Scientist: A lone histidine sits among leucines and alanines at a largely helical site on our target, a phage DNA packaging protein from Eubacteriales.

The target sequence is: MAEISAELINSAKGWLRIGSRDEEIRQVVEACLMDLLIGGVVKVDPEDPLIQQALKLYLKSQFGYDSNAETFGQAYEHLKAALALCGDYNRR

The starting minibinder is: SDKYEAEDARVEVDGKSLIAYMKNKDGELVQVPTGELNENNSLLVKKDGDVYVFEVRGDVVLFIFVSDETGAVYSAKLIKQ

Computed backbone of the complex, before any changes:
């Protein structure tokens, strides 16, 4: 499992527009990377642009304080399914 | 060149060169950022925050697009013509 950098946590705070809760964000990022892996997305490099988009969608679905959380969650599941079919992301 | 199609997307591959089009909101095919396939017959382009991924697998091209502005996700399996 790739290590979660301070830079990624700070990016996540930017995506969510919050200034704190680093430990909670870290745990949700870890959960997202595990969910991707279980779903068949083996390349879970947090520096990969598509993995970062998946993280953004997942985090917004979990931390959103408006009514759009379901929409972000549906987009995440769509991206996960597509990545699981992509050879660059599903290799074991 | 090889041509691949889905309802809302077109791809042409000539050697390692990939050209792609995707329908806009008016139904018109508009060229999207692309480039050269790598040794795994895939291509990832990040442009203005948007992400485009293509993978050529024989008679099929897998295409994934993620909009940075809206978070919308599109994917398609384009079939060789």
């Amino acid at each position: 499992m790739a290590e979660i950098s301070a830079e990624l946590i700070n990016s996540a705070k930017g995506w969510l527009r919050i200034g704190s809760r680093d430990e909670e964000i870290r745990q949700v990022v870890e959960a997202c990377l595990m969910d991707l892996l279980i779903g068949g997305v083996v390349k879970v490099d947090p520096e990969d642009p598509l993995i970062q988009q998946a993280l953004k969608l997942y985090l917004k679905s979990q931390f959103g304080y408006d009514s759009n959380a379901e929409t972000f969650g549906q987009a995440y599941e769509h991206l996960k399914a597509a990545l699981a079919l992509c050879g660059d992301y599903n290799r074991r | 060149s090889d041509k691949y199609e889905a309802e809302d997307a077109r791809v042409e591959v000539d050697g390692k060169s990939l050209i792609a089009y995707m329908k806009n909101k008016d139904g018109e095919l508009v060229q999207v950022p692309t480039g050269e396939l790598n040794e795994n017959n895939s291509l990832l382009v990040k442009k203005d925050g948007d992400v485009y991924v293509f993978e050529v697998r024989g008679d099929v091209v897998l295409f994934i697009f993620v909009s940075d502005e809206t978070g919308a996700v599109y994917s398609a399996k384009l079939i060789k013509q």

Colleague: Every structure and binding outcome here is computed, and none is measured.

Scientist: Each mutation alters the binder, and the best design so far is the baseline. Take N40S, where a loop asparagine grazes target Asp88. How does binding shift, if at all?

Colleague: It is predicted to shift sharply upward, so N40S enters the baseline. Ser40 makes no steady contact, while binder Val66 gains packing on target Leu50. The contacts hardly explain so large a gain.

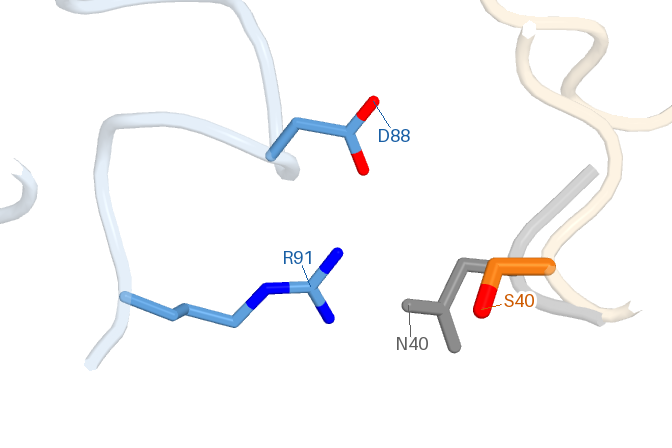
N40S near target Asp88 and Arg91, with the old side chain gray, the new one orange and target residues blue. Here and below, any dashes link polar atoms that lie close in one sampled model; the description keeps to bonds found in a majority of the models.

Scientist: Binder Val51 packs on target Pro49 and Leu50. Binder Glu55 touches target Cys86 and hydrogen-bonds to the Gly87 backbone, near the like-charged Asp88. Does V51L with E55I hurt or help?

Colleague: It hurts badly in the prediction, leaving no reliable pose. Isoleucine cannot make that hydrogen bond and leucine may crowd its neighbors, but their effects cannot be separated.

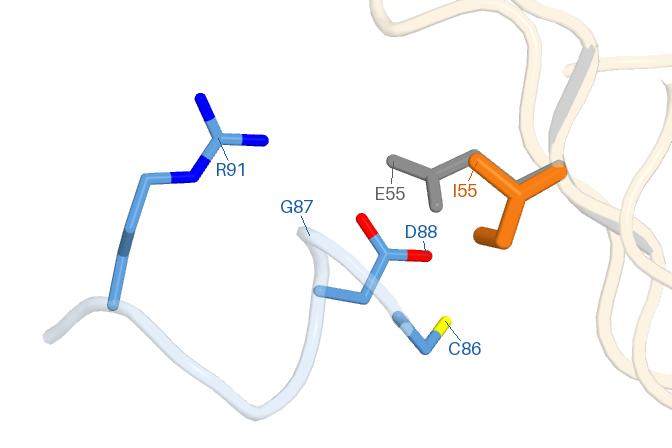
E55I laid onto the earlier design's pose, with target Cys86, Gly87, Asp88 and Arg91.

Scientist: Binder Ser75 hydrogen-bonds to the target's histidine, His78. Which way does S75I move affinity?

Colleague: Steeply downward, the model suggests, with no convincing placement of the binder. Isoleucine removes the hydroxyl and adds branched bulk, and either could matter.

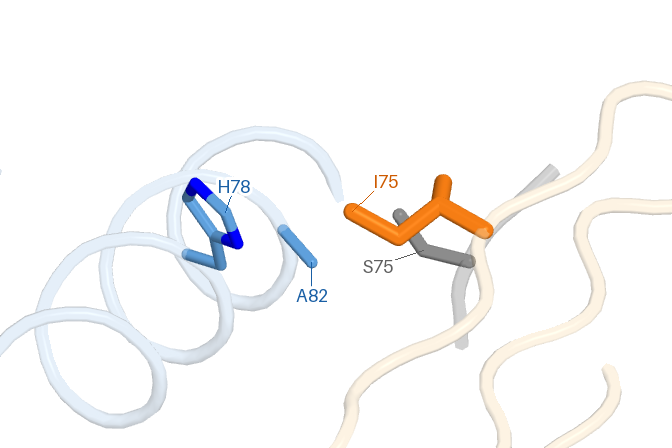
S75I with target His78 and Ala82.

Scientist: Binder Arg57 hydrogen-bonds to the backbone of target Leu85, and binder Gly71 brushes target Leu57 and Ala75. What is the net effect of R57Q with G71L?

Colleague: A predicted net gain, and both carry forward. Gln57 keeps the hydrogen bond, while Leu71 packs against target Lys56, Leu57, Lys60 and Phe72. Binder Glu55 also reaches the target's Asp88 backbone, and binder Leu62 meets Leu85 and Cys86, though binder Val66 and Asp68 lose some contacts. Leucine plausibly covers greasy surface that glycine leaves bare, but neither mutation can take sole credit.

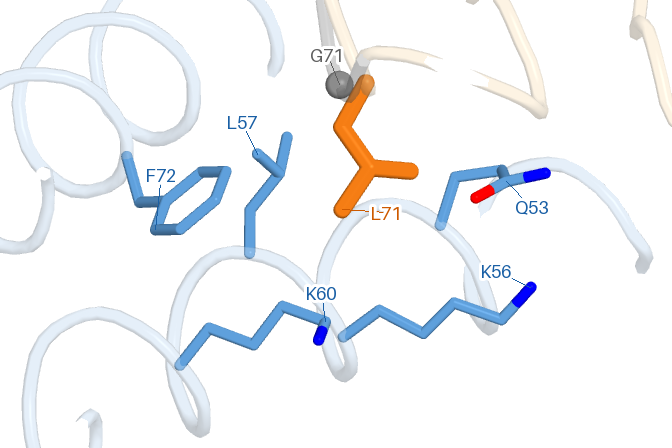
G71L with target Gln53, Lys56, Leu57, Lys60 and Phe72.

Scientist: Binder Tyr74 skims target His78, the partner of our Ser75. Is Y74K with S75R going to bind worse?

Colleague: Yes, far worse by prediction, with no dependable pose. Arginine may be too long for the serine's place, although the lysine could also contribute.

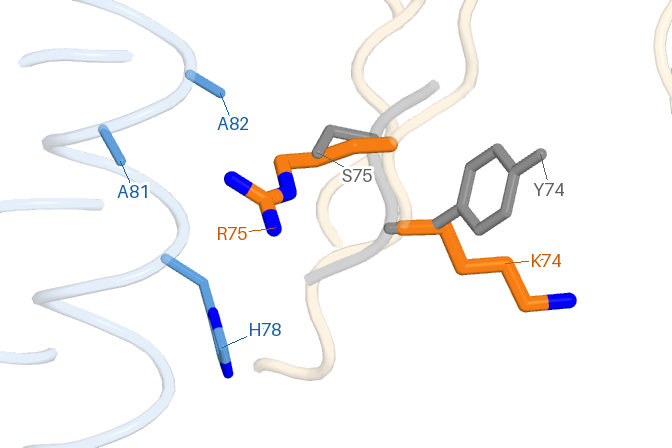
S75R and Y74K with target His78, Ala81 and Ala82.

Scientist: S75Y swaps the serine bonded to target His78 for another hydroxyl-bearing residue. How does binding shift?

Colleague: Far downward, as modelled. Tyr75 packs on target Ala82 and Leu85, but the histidine bond disappears, as does the bond from binder Glu55 to target Asp88. The ring probably carries the hydroxyl too far out.

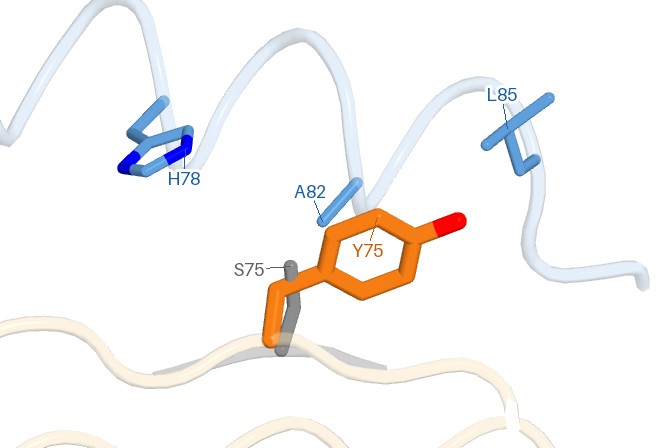
S75Y with target His78, Ala82 and Leu85.

Scientist: Does Y74A, trimming the tyrosine that skims target His78, hurt or help?

Colleague: It is expected to hurt. Ala74 still skims the histidine, and binder Ile64 gains target Leu83, so the contacts offer no explanation. Perhaps tyrosine supports the binder's own fold.

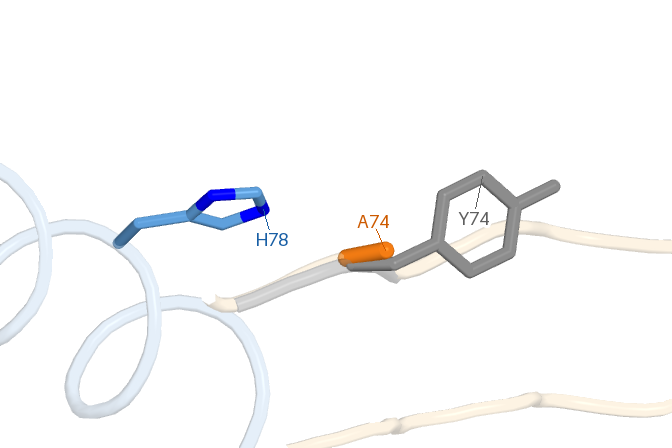
Y74A with target His78.

Scientist: Binder Leu44 rests on target Pro49. Which direction does L44V take affinity?

Colleague: Computed affinity drops steeply. Val44 has no lasting target contact, apparently being too short to reach the proline ring.

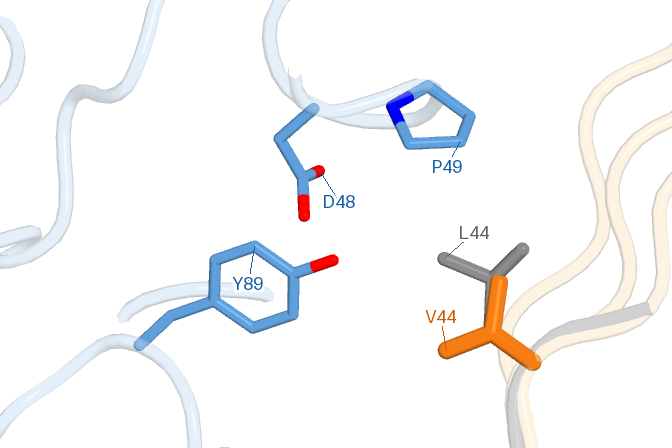
L44V with target Asp48, Pro49 and Tyr89.

Scientist: What is the net effect of Q57I, replacing the glutamine bonded to the backbone of target Leu85?

Colleague: A large predicted loss. Ile57 makes no steady contact, binder Glu55 loses target Asp88, and binder Leu62 loses target Cys86. Arginine and glutamine can both donate a hydrogen bond to an exposed carbonyl at a helix end, which this spot seems to need.

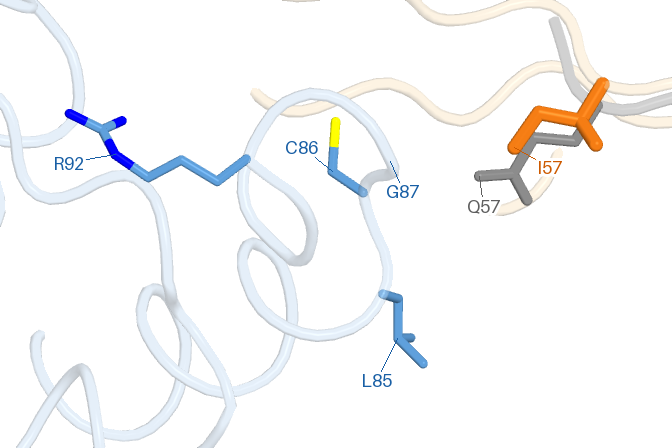
Q57I with target Leu85, Cys86, Gly87 and Arg92.

Scientist: Binder Val73 nestles against target Ala75, His78 and Leu79. Will V73A bind worse?

Colleague: Yes, much worse in the model, which finds no trustworthy pose. Removing the valine's methyl groups probably leaves a gap against the helix.

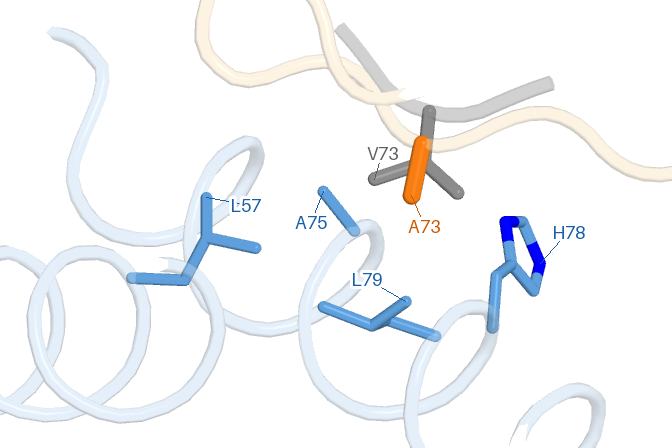
V73A with target Leu57, Ala75, His78 and Leu79.

Scientist: Binder Lys77 just reaches target Leu85. Does binding shift with K77V?

Colleague: It shifts downward in the prediction. Val77 has no regular contact, but losing such a light touch explains little.

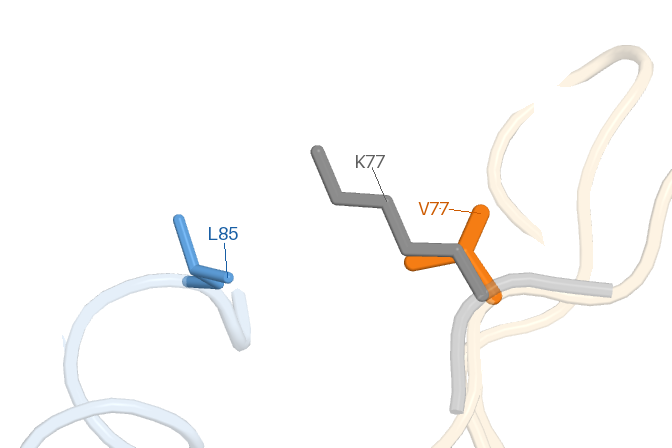
K77V with target Leu85.

Scientist: Binder Glu55 packs on target Cys86 and bonds to the backbone of Gly87 and Asp88, close to the latter's negative charge. Does E55D hurt or help?

Colleague: It is predicted to hurt greatly. Asp55 keeps Cys86 and Gly87 and avoids the close like charge, but misses the Asp88 backbone. Glutamate's extra reach appears to be worth some repulsion.

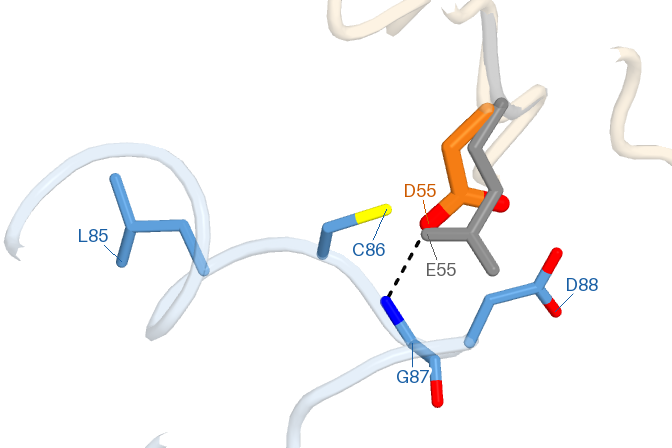
E55D with target Leu85, Cys86, Gly87 and Asp88.

Scientist: Which way does affinity go with L44F, enlarging the leucine on target Pro49?

Colleague: Strongly downward, as computed. Phe44 still packs on the proline, but binder Val51 loses it, and binder Glu55 loses target Cys86 and Asp88. Despite added packing elsewhere, the ring seems to unsettle neighboring contacts.

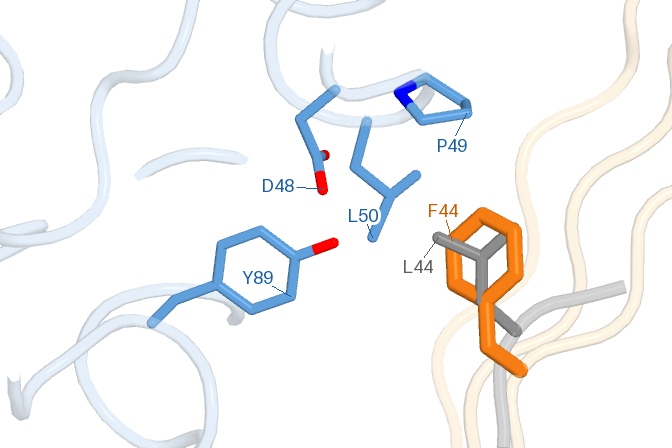
L44F with target Asp48, Pro49, Leu50 and Tyr89.

Scientist: What is the net effect of V73I, lengthening the valine against target Ala75, His78 and Leu79?

Colleague: A heavy modelled loss. Ile73 keeps the same partners, yet binder Glu55 loses its bond to target Asp88. The extra carbon may nudge the binder out of position. With alanine also faring poorly, this suggests a narrow size tolerance.

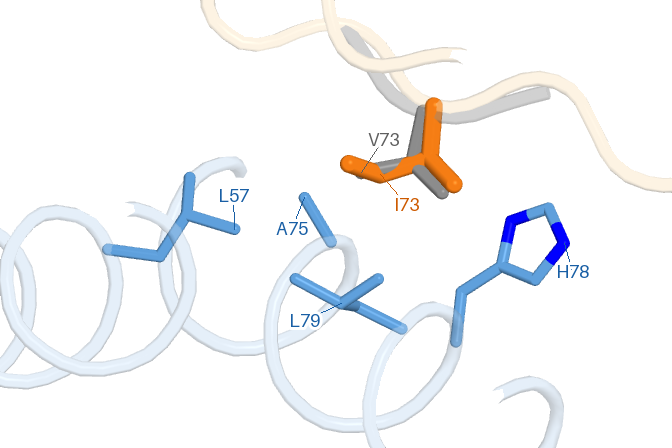
V73I with target Leu57, Ala75, His78 and Leu79.

Scientist: Binder Val53 packs on target Leu50. Is V53K going to bind worse?

Colleague: No, it is predicted to bind better, and it joins the baseline. Lys53 keeps Leu50, packs on target Asp88 and Tyr89, and forms a salt bridge with Asp88. Binder Ile64 gains target Leu83, while binder Asp68 loses its salt bridge to target Lys56. Lysine's hydrocarbon stem probably does the valine's job while its charged tip reaches the acid.

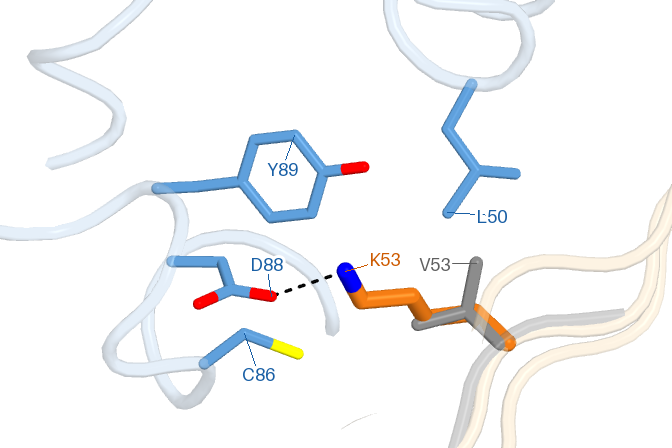
V53K with target Leu50, Cys86, Asp88 and Tyr89.

Scientist: Binder Ser40 now grazes target Asp88, and binder Leu71 lies against target Lys56, Leu57, Lys60 and Phe72. How does binding shift under S40A with L71F?

Colleague: Predicted binding barely moves, so the baseline stands. Both new residues keep the same partners, and binder Asp68 regains bonds to target Gln53 and Lys56. The patch seems to accept either large hydrophobic side chain, though the paired effects could cancel.

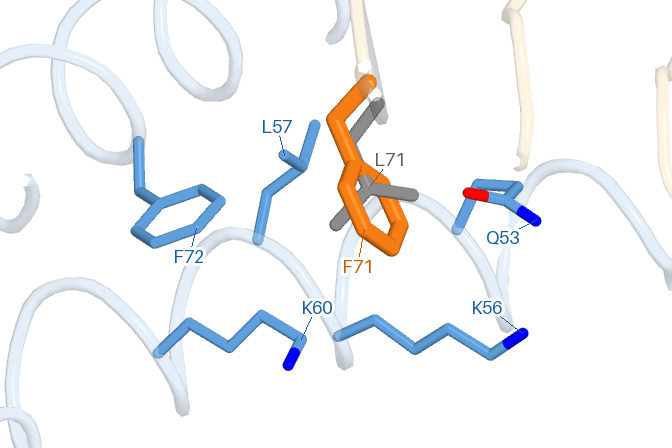
L71F with target Gln53, Lys56, Leu57, Lys60 and Phe72.

Scientist: Does L44M with S75D hurt or help, replacing the leucine on target Pro49 and the serine bonded to target His78?

Colleague: It hurts severely in the model. Met44 touches both Pro49 and Leu50, but Asp75 has no stable partner. Binder Lys53 loses target Tyr89, and binder Glu55 loses target Asp88. The missing histidine bond fits the other replacements of Ser75, but methionine may share the blame.

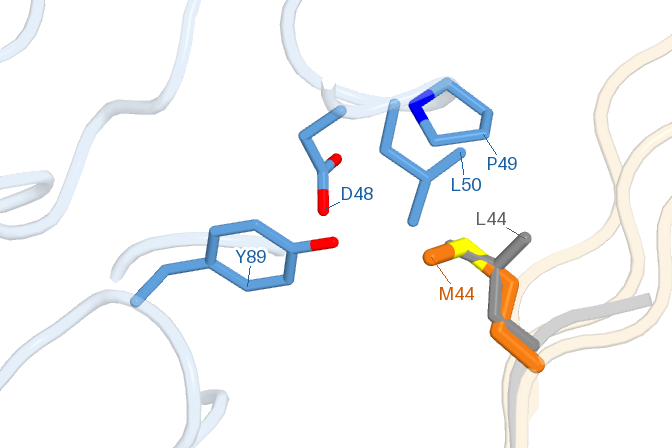
L44M with target Asp48, Pro49, Leu50 and Tyr89.

Scientist: In the baseline, binder Asp68 only brushes target Lys56. Which direction does D68A move affinity?

Colleague: Neither; computed affinity is about the same, and the mutation is not kept. Ala68 makes no steady contact, while binder Val51 picks up target Gln53. This loop's charge apparently contributes little here.

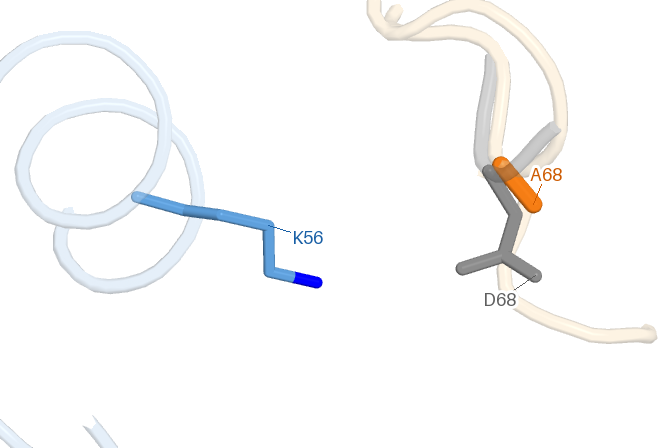
D68A with target Lys56.

Scientist: Which design comes out best overall?

Colleague: The one carrying N40S, V53K, R57Q and G71L. It has a confidently modelled interface and is predicted to bind far better than the start.

Its sequence is: SDKYEAEDARVEVDGKSLIAYMKNKDGELVQVPTGELNESNSLLVKKDGDVYKFEVQGDVVLFIFVSDETLAVYSAKLIKQ

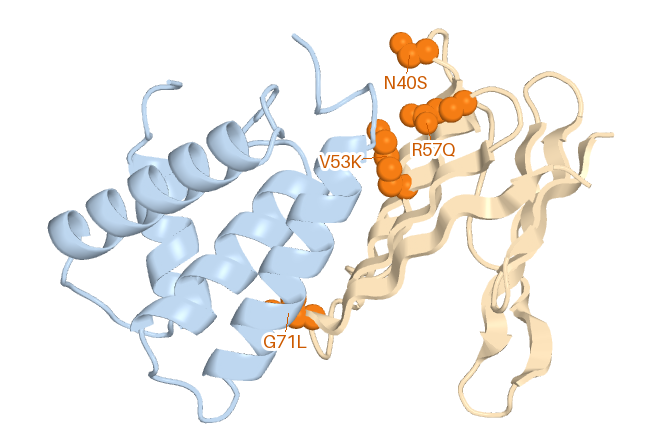
The whole final complex, with the target pale blue, the binder pale orange and side chains that differ from the start as orange spheres.

Scientist: So what does this target want from a binder?

Colleague: The predictions favor strands bearing closely fitted hydrophobic side chains. That means leucine at binder position 44 on target Pro49, valine at 73 against target Ala75, His78 and Leu79, and leucine or phenylalanine at 71 beside target Leu57 and Phe72. Binder Val51, Leu62, Ile64 and Val66 supply further packing.

They also favor polar groups with suitable reach: binder Ser75 for target His78, Lys53 for the charge of target Asp88, Glu55 for the target's Gly87 and Asp88 backbone, and a donor such as Gln57 for the backbone of target Leu85. Serine is preferred to asparagine at binder position 40, and Tyr74 and Lys77 are worth keeping, all for unclear reasons, while Asp68 looks dispensable. The predictions argue against resizing Leu44 or Val73, shortening Glu55, or trading the hydrogen bonds of Gln57 and Ser75 for hydrophobic bulk.